The starting design was a 94-residue minibinder modelled against a MarR family transcriptional regulator from Actinomycetes. All structures and binding outcomes described here were computed, and none was measured.

Target sequence: MVNRLCSPGGRRGMPTVSKGRAEARVPRHETTGADAGPLRLRSGVAPKLRLVAKESRAFFEEELGRSGVTFATWTVLATLKLEGPMIQRRLAQYLSIEGPTLTRHLETMERRGIVLRTRSGSDRRAVTVEVTPEGDAMYAQIESIALRSHERMLEGISDGEIEQLSRLLEKILANVTAE

Starting design: PEEEAEELKDLLFRLAFGRLSPEERERIKERIKELMRRYKDSEEIREKHRYIFFFILFGPEDNEPVRRARRASRSPGGRVGSRYDVYKIYRKYR

The predicted pose of the binder on its target:
Amino acid sequence: MVNRLCSPGGRRGMPTVSKGRAEARVPRHETTGADAGPLRLRSGVAPKLRLVAKESRAFFEEELGRSGVTFATWTVLATLKLEGPMIQRRLAQYLSIEGPTLTRHLETMERRGIVLRTRSGSDRRAVTVEVTPEGDAMYAQIESIALRSHERMLEGISDGEIEQLSRLLEKILANVTAE
Amino acid sequence: PEEEAEELKDLLFRLAFGRLSPEERERIKERIKELMRRYKDSEEIREKHRYIFFFILFGPEDNEPVRRARRASRSPGGRVGSRYDVYKIYRKYR
Repeated sequence: MVNRLCSPGGRRGMPTVSKGRAEARVPRHETTGADAGPLRLRSGVAPKLRLVAKESRAFFEEELGRSGVTFATWTVLATLKLEGPMIQRRLAQYLSIEGPTLTRHLETMERRGIVLRTRSGSDRRAVTVEVTPEGDAMYAQIESIALRSHERMLEGISDGEIEQLSRLLEKILANVTAE
Repeated sequence: PEEEAEELKDLLFRLAFGRLSPEERERIKERIKELMRRYKDSEEIREKHRYIFFFILFGPEDNEPVRRARRASRSPGGRVGSRYDVYKIYRKYR
């Protein structure tokens, strides 16, 4: 289930619709035929944005999977490239994932030679994780996959249409962020 | 240069995920631009900058830097940033 499309944390305190609105309205026949479809065009925008975001993410994760790369592998590599070598316990805290879950991912990555884990001689519980040269190559591959996935998503859409879409998304973003 | 790379990272996360007043946002944008200009001719440092931008634009959304940026940037009446604010800067100086 996609993160339970309801609010995070399971909260459902959404207000009910006001009843008085439907009873006080002028007859709807003045609405043009453009608004007469199964759904008004304006009410369809938000659901479509959510669907596109969800499916785009799933598409990217599937493309990674074809190359044997999980999203977890990507996340760990990206963090190590950004922050440099890290203690394994700190990496788990950084990513907000449980230690055993991270250990399982790191064992797989180590078997593939894309990370190296080194135990400290002074603190036997301090395991440092770092990216290997093979891990650097995989990171570059993931960057390529991300770019190709983006291009495939936009296939058949002209540069002019992309610019118009970008402008419209910026307007929507501004409306909801009060920039 | 390591301190300035950490500063750049902090500022970019705050711009992307923090709630900032208009004044804070402009100060942060100008400092980011200054740091990027200072090192525009260093291929090594530009590569580090690329990792920061790519992580913010495509990386995970629940991590320590995001949480830190939200705690550090809670200006009353401010606006929540977006990854697009970061993209606009990177596009200009990439």

The binder's third helix formed the middle of the interface. Its Y51 lay against target K81 and Y139, F54 against W74, E143 and A146, F55 against A78, T79 and L82, and F58 against W74. Binder K9, F13 and I52 also gathered around target L82, while N63, E64 and P65 met target Y94. Salt bridges joined binder K9, R50 and E64 to target E83, E143 and R90, respectively. Each variant was compared with the best design up to that point, called the parent sequence.

The first variant was D62Y/K88L. Binder D62, in a loop, grazed target L95 and S96, while K88 in helix 5 had no lasting contact. The pair ranked lower than the parent sequence. The binder shifted, leaving Y62 loosely against target S7, Y94 and S96. Binder F58 reached target H150 and S82 bonded to E170, but R67 lost its hydrogen bond to the target's Q93 backbone. Neither replacement could be blamed alone.

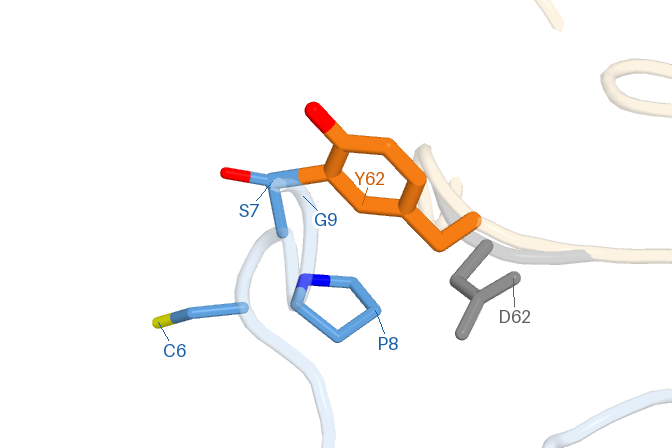
D62Y near target C6, S7, P8 and G9, with the old binder laid onto the new pose, the old side chain gray, the new one orange and target residues blue. Each close-up shows one of several predicted models, with close polar atoms joined by dashes; some don't hold up in repeat predictions, and the text doesn't count them.

P22D replaced a helix 2 proline that made no regular contact with the target. The ranking was essentially unchanged, and the parent sequence stayed. The aspartate also lay off the interface, which probably explains the indifference, although binder F58 gained contact with target H150.

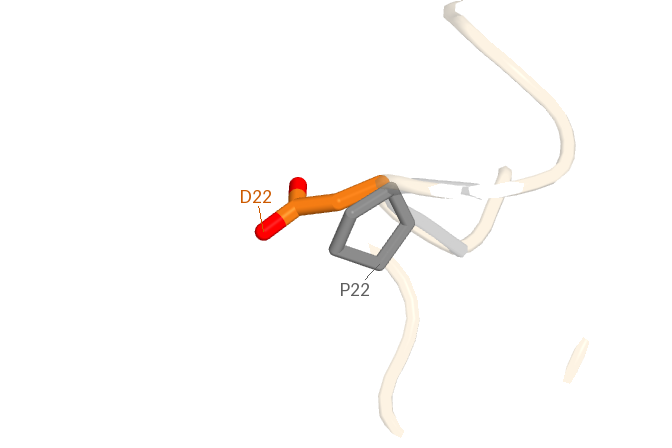
P22D, with the old binder laid onto the new pose and no target residue near enough to draw.

In helix 4, P65W changed a proline that rested on target Y94. This variant was a poorer predicted binder, even though the tryptophan kept that contact and formed hydrogen bonds to target E83 and Y94. Proline restricts the backbone near the start of a helix, and that restraint may have been worth more than the added bonds.

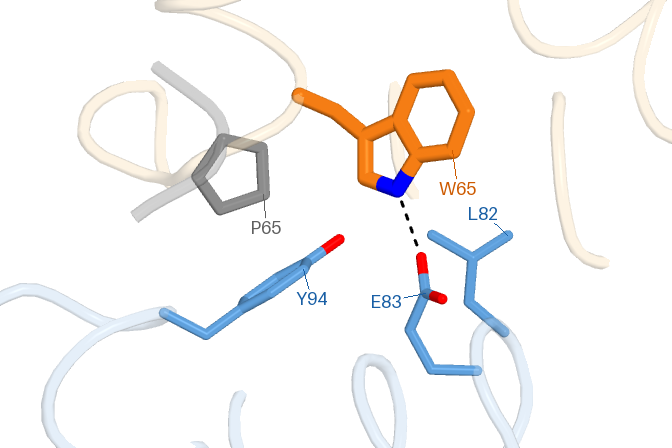
P65W beside target L82, E83 and Y94.

F58R put arginine in place of the helix 3 phenylalanine lying against target W74. It was predicted to weaken binding greatly. No reliable pose emerged, so new contacts could not be read. A flexible, charged side chain was presumably a poor substitute for an aromatic ring against tryptophan.

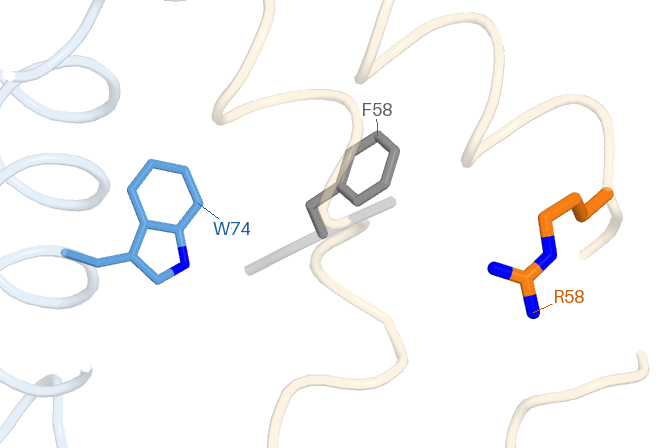
F58R and target W74, with the variant laid onto the earlier design's pose.

I52H altered a helix 3 isoleucine in contact with target L82. The variant ranked far lower. Histidine still lay against L82, so the contacts did not explain the loss. Its rigid, polar ring may have been awkward to accommodate beside the leucine.

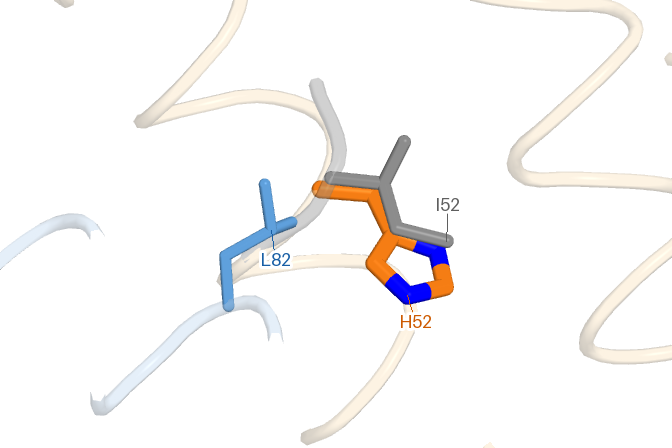
I52H next to target L82.

I52S exchanged the same isoleucine, beside target L82, for serine. This replacement was predicted to strengthen binding, and it entered the parent sequence. Serine only brushed L82, while binder R50 now packed against its salt-bridge partner, target E143. Taken with the histidine result, this suggested that size mattered here: a small side chain may have let helix 3 settle more comfortably.

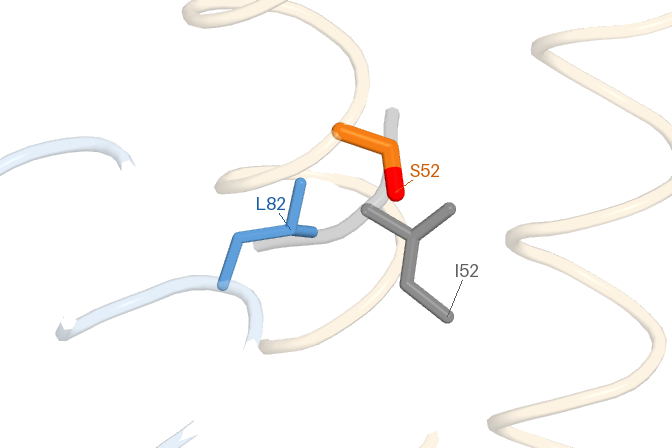
I52S next to target L82.

F13T/K48F changed two neighbours of target L82. Binder F13 in helix 1 packed against it, and K48 in helix 3 donated a hydrogen bond to its backbone. The variant was far inferior by the score and could not be placed with confidence. Threonine offers less nonpolar surface and a phenylalanine side chain cannot make that hydrogen bond, so either change could have contributed.

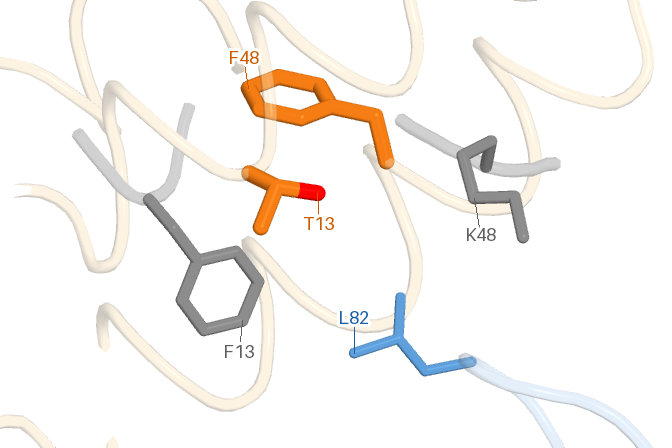
F13T/K48F around target L82, with the variant laid onto the earlier design's pose.

F13E/F55I replaced both the helix 1 ring on target L82 and the helix 3 ring covering A78, T79 and L82. It was predicted to bind much worse, and its pose was uncertain. A carboxylate beside leucine and a shorter, branched residue at position 55 probably covered this largely nonpolar patch poorly, though their effects were not separated.

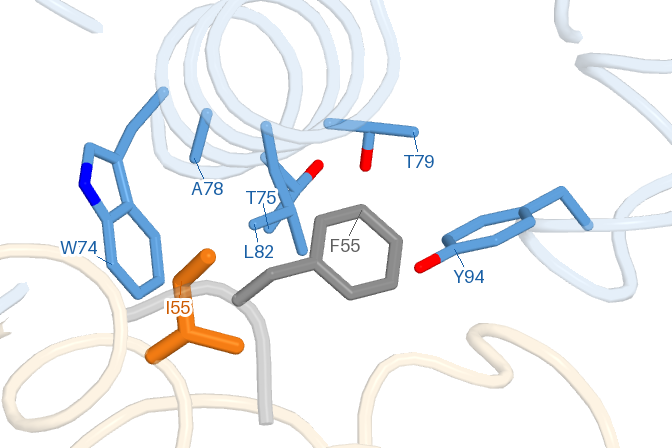
F55I among target W74, T75, A78, T79, L82 and Y94.

P22D/R83T combined the earlier helix 2 replacement with one in helix 5, where R83 likewise had no stable target contact. The result was a better predicted binder and became the parent sequence, retaining I52S. Neither new residue engaged the target, and binder N63 lost its packing against target Y94, so the contacts left the gain unexplained. The earlier neutrality of P22D hinted at a role for R83T, but that comparison used a different parent sequence.

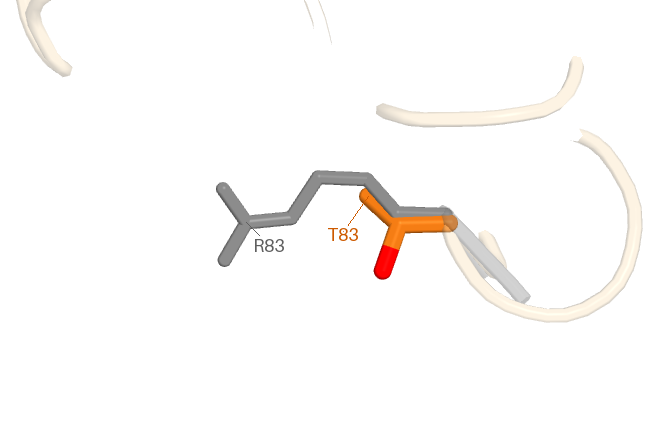
R83T, with the old binder laid onto the new pose and no target residue near enough to draw.

E64A shortened the helix 4 glutamate that formed a salt bridge with target R90 and met Y94 through packing and a backbone hydrogen bond. It ranked far below the parent sequence. Alanine preserved the Y94 interactions but not the salt bridge, and binder R50 lost its packing on target E143. The missing charge pair was the likeliest cause.

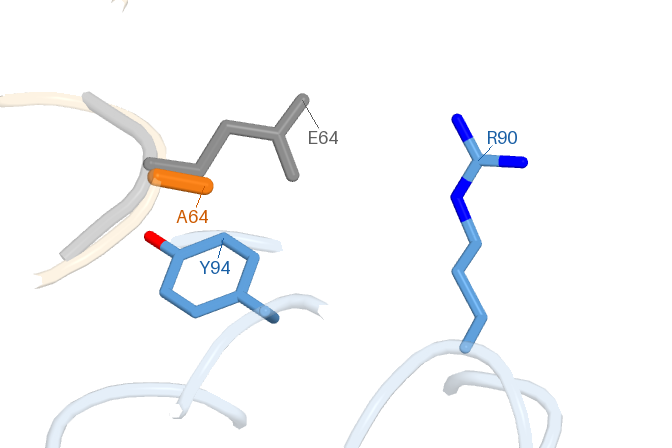
E64A with target R90 and Y94.

F54L/E64A paired that same change opposite target R90 with replacement of binder F54, which by now touched target W74, E143, A146 and L147. This variant was a much poorer predicted binder. Leucine kept W74 and E143 and reached Y139, but gave up A146 and L147. The R90 bridge again vanished, while binder R91 formed one with target D159. Since E64A alone caused a large drop, the cost of F54L remained unknown.

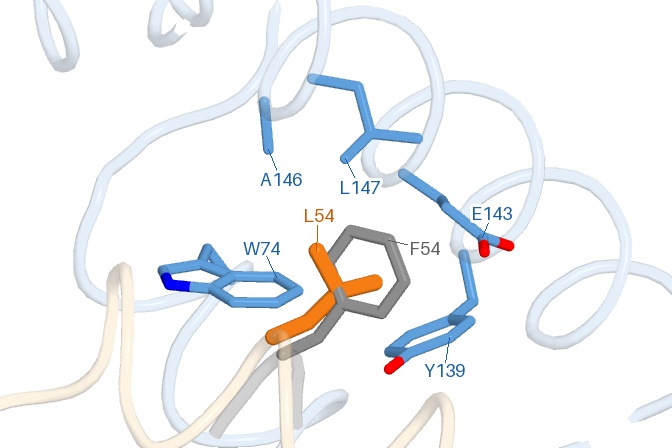
F54L among target W74, Y139, E143, A146 and L147.

Y51R replaced the helix 3 tyrosine that hydrogen-bonded to target K81 and lay against K81, L82 and Y139. It was predicted to weaken binding sharply. Arginine packed on K81 and bonded to its backbone but no longer covered L82 or Y139, and binder F54 traded target L147 for Y139. Lost aromatic packing and repulsion from the lysine probably outweighed a new salt bridge between binder R91 and target D159.

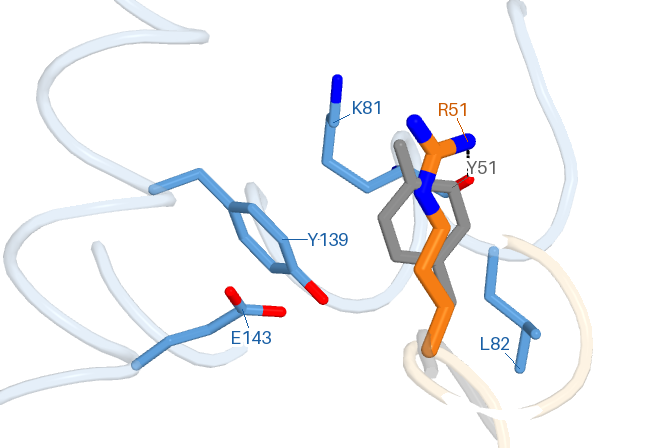
Y51R with target K81, L82, Y139 and E143.

D62H changed only the loop aspartate that skimmed target L95 and S96. By the score, it was greatly inferior. Histidine made no persistent contact, and packing was lost between binder R50 and target E143 and between binder Y51 and target L82. Both variants with a ring here had fallen in rank, suggesting that the small, acidic aspartate helped shape the loop.

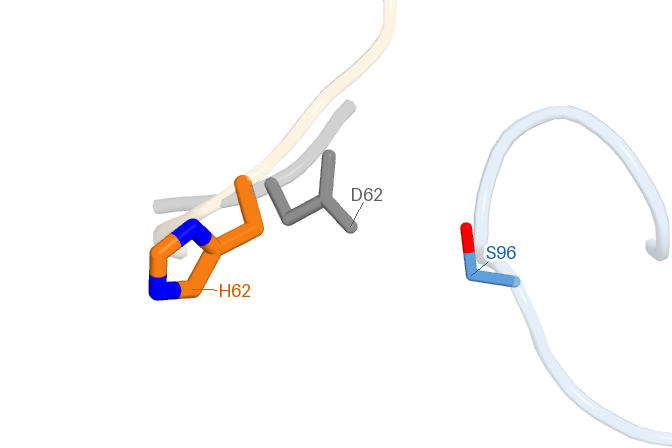
D62H near target S96.

K48Y/R79Q altered the helix 3 lysine bonded to the backbone of target L82, along with a loop arginine that had no regular partner. The pair was predicted to bind far worse. Y48 only grazed L82, Q79 made slight contact with target E170, and binder R19 lost its bond to the target's T177 backbone. Loss of the lysine's hydrogen bond would fit both this result and F13T/K48F, although neither isolated it.

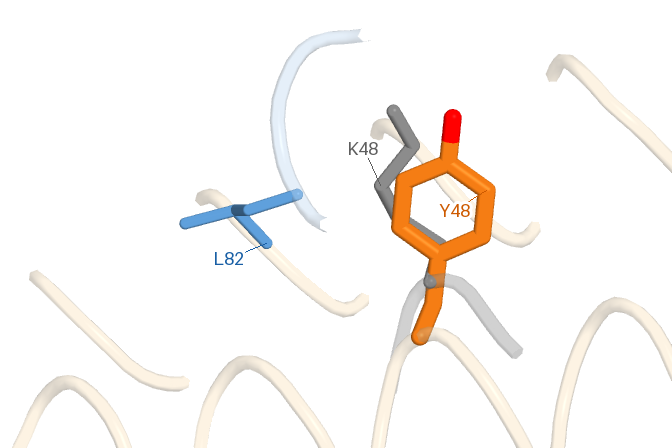
K48Y beside target L82.

R19K/R79K turned two loop arginines into lysines. Binder R19 had hydrogen-bonded to the backbone and side chain of target T177, whereas R79 had no fixed contact. The variant ranked about level with the parent sequence and was not carried forward. K19 kept only the backbone bond, K79 stayed free, and binder F55 lost its packing on target Y94. Conserving the positive charges and the backbone bond apparently sufficed.

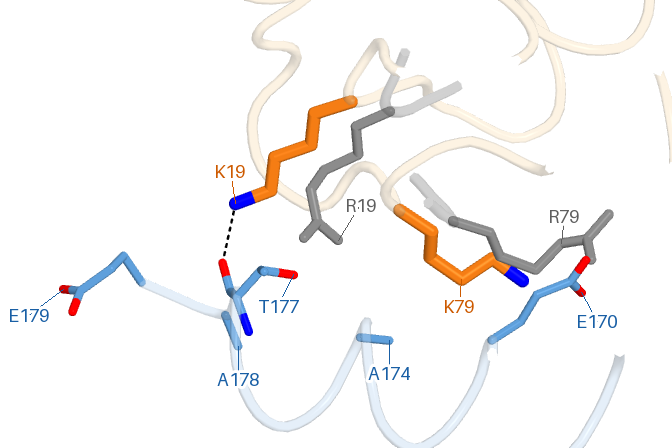
R19K/R79K with target E170, A174, T177, A178 and E179.

F58H/Y84P involved two aromatic residues. In this parent sequence, F58 sat among target F60, W74, A146 and H150, with its backbone bonded to W74, and Y84 in helix 5 lay across target I162, E163 and S166. The variant ranked much lower and yielded no dependable pose. Histidine is more polar than phenylalanine, and proline both removes the aromatic ring and can disrupt a helix, so either might have been responsible.

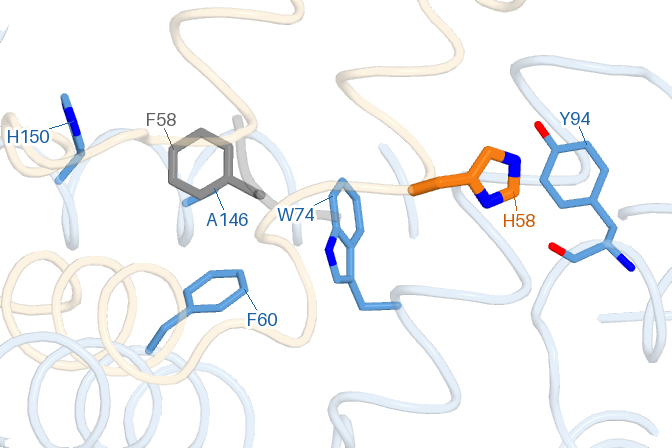
F58H among target F60, W74, Y94, A146 and H150, with the variant laid onto the earlier design's pose.

The best design overall carried P22D/I52S/R83T. It ranked far higher than the start, and its interface was predicted with confidence.

Final sequence: PEEEAEELKDLLFRLAFGRLSDEERERIKERIKELMRRYKDSEEIREKHRYSFFFILFGPEDNEPVRRARRASRSPGGRVGSTYDVYKIYRKYR

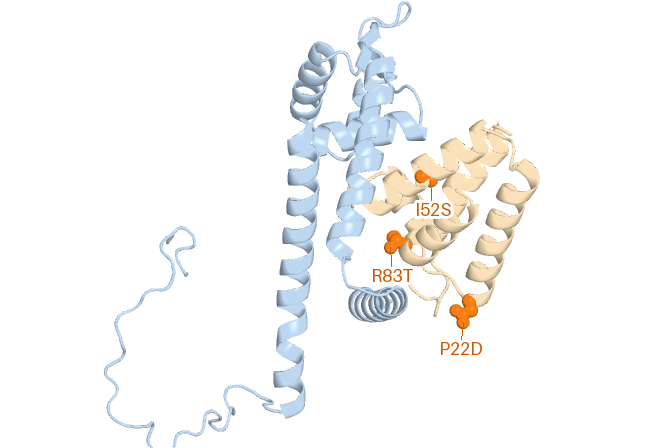
The final complex, with the target pale blue, the binder pale orange and the side chains changed by P22D/I52S/R83T as orange spheres.

Against this target, the predictions favored an aromatic face on binder helix 3: Y51 against target K81 and Y139, F54 and F58 around W74, and F55 over A78, T79 and L82, supported by F13 from helix 1. The evidence was most direct for Y51 and F58, which were replaced singly. Around this core, the predictions preferred a small residue at binder position 52, aspartate at 62, glutamate at 64 to pair with target R90, proline at 65, and probably lysine at 48 to reach the target's L82 backbone. Binder R19, V80, S82 and Y84 extended the final interface along the target helix spanning I162 to T177, and lysine appeared acceptable at 19.

The changes to avoid, by these predictions, were arginine at binder position 51 or 58, histidine at 52, bulky rings at 62 or 65, and loss of the acid at 64. Added hydrogen bonds or salt bridges did not make up for losing the favored side chains.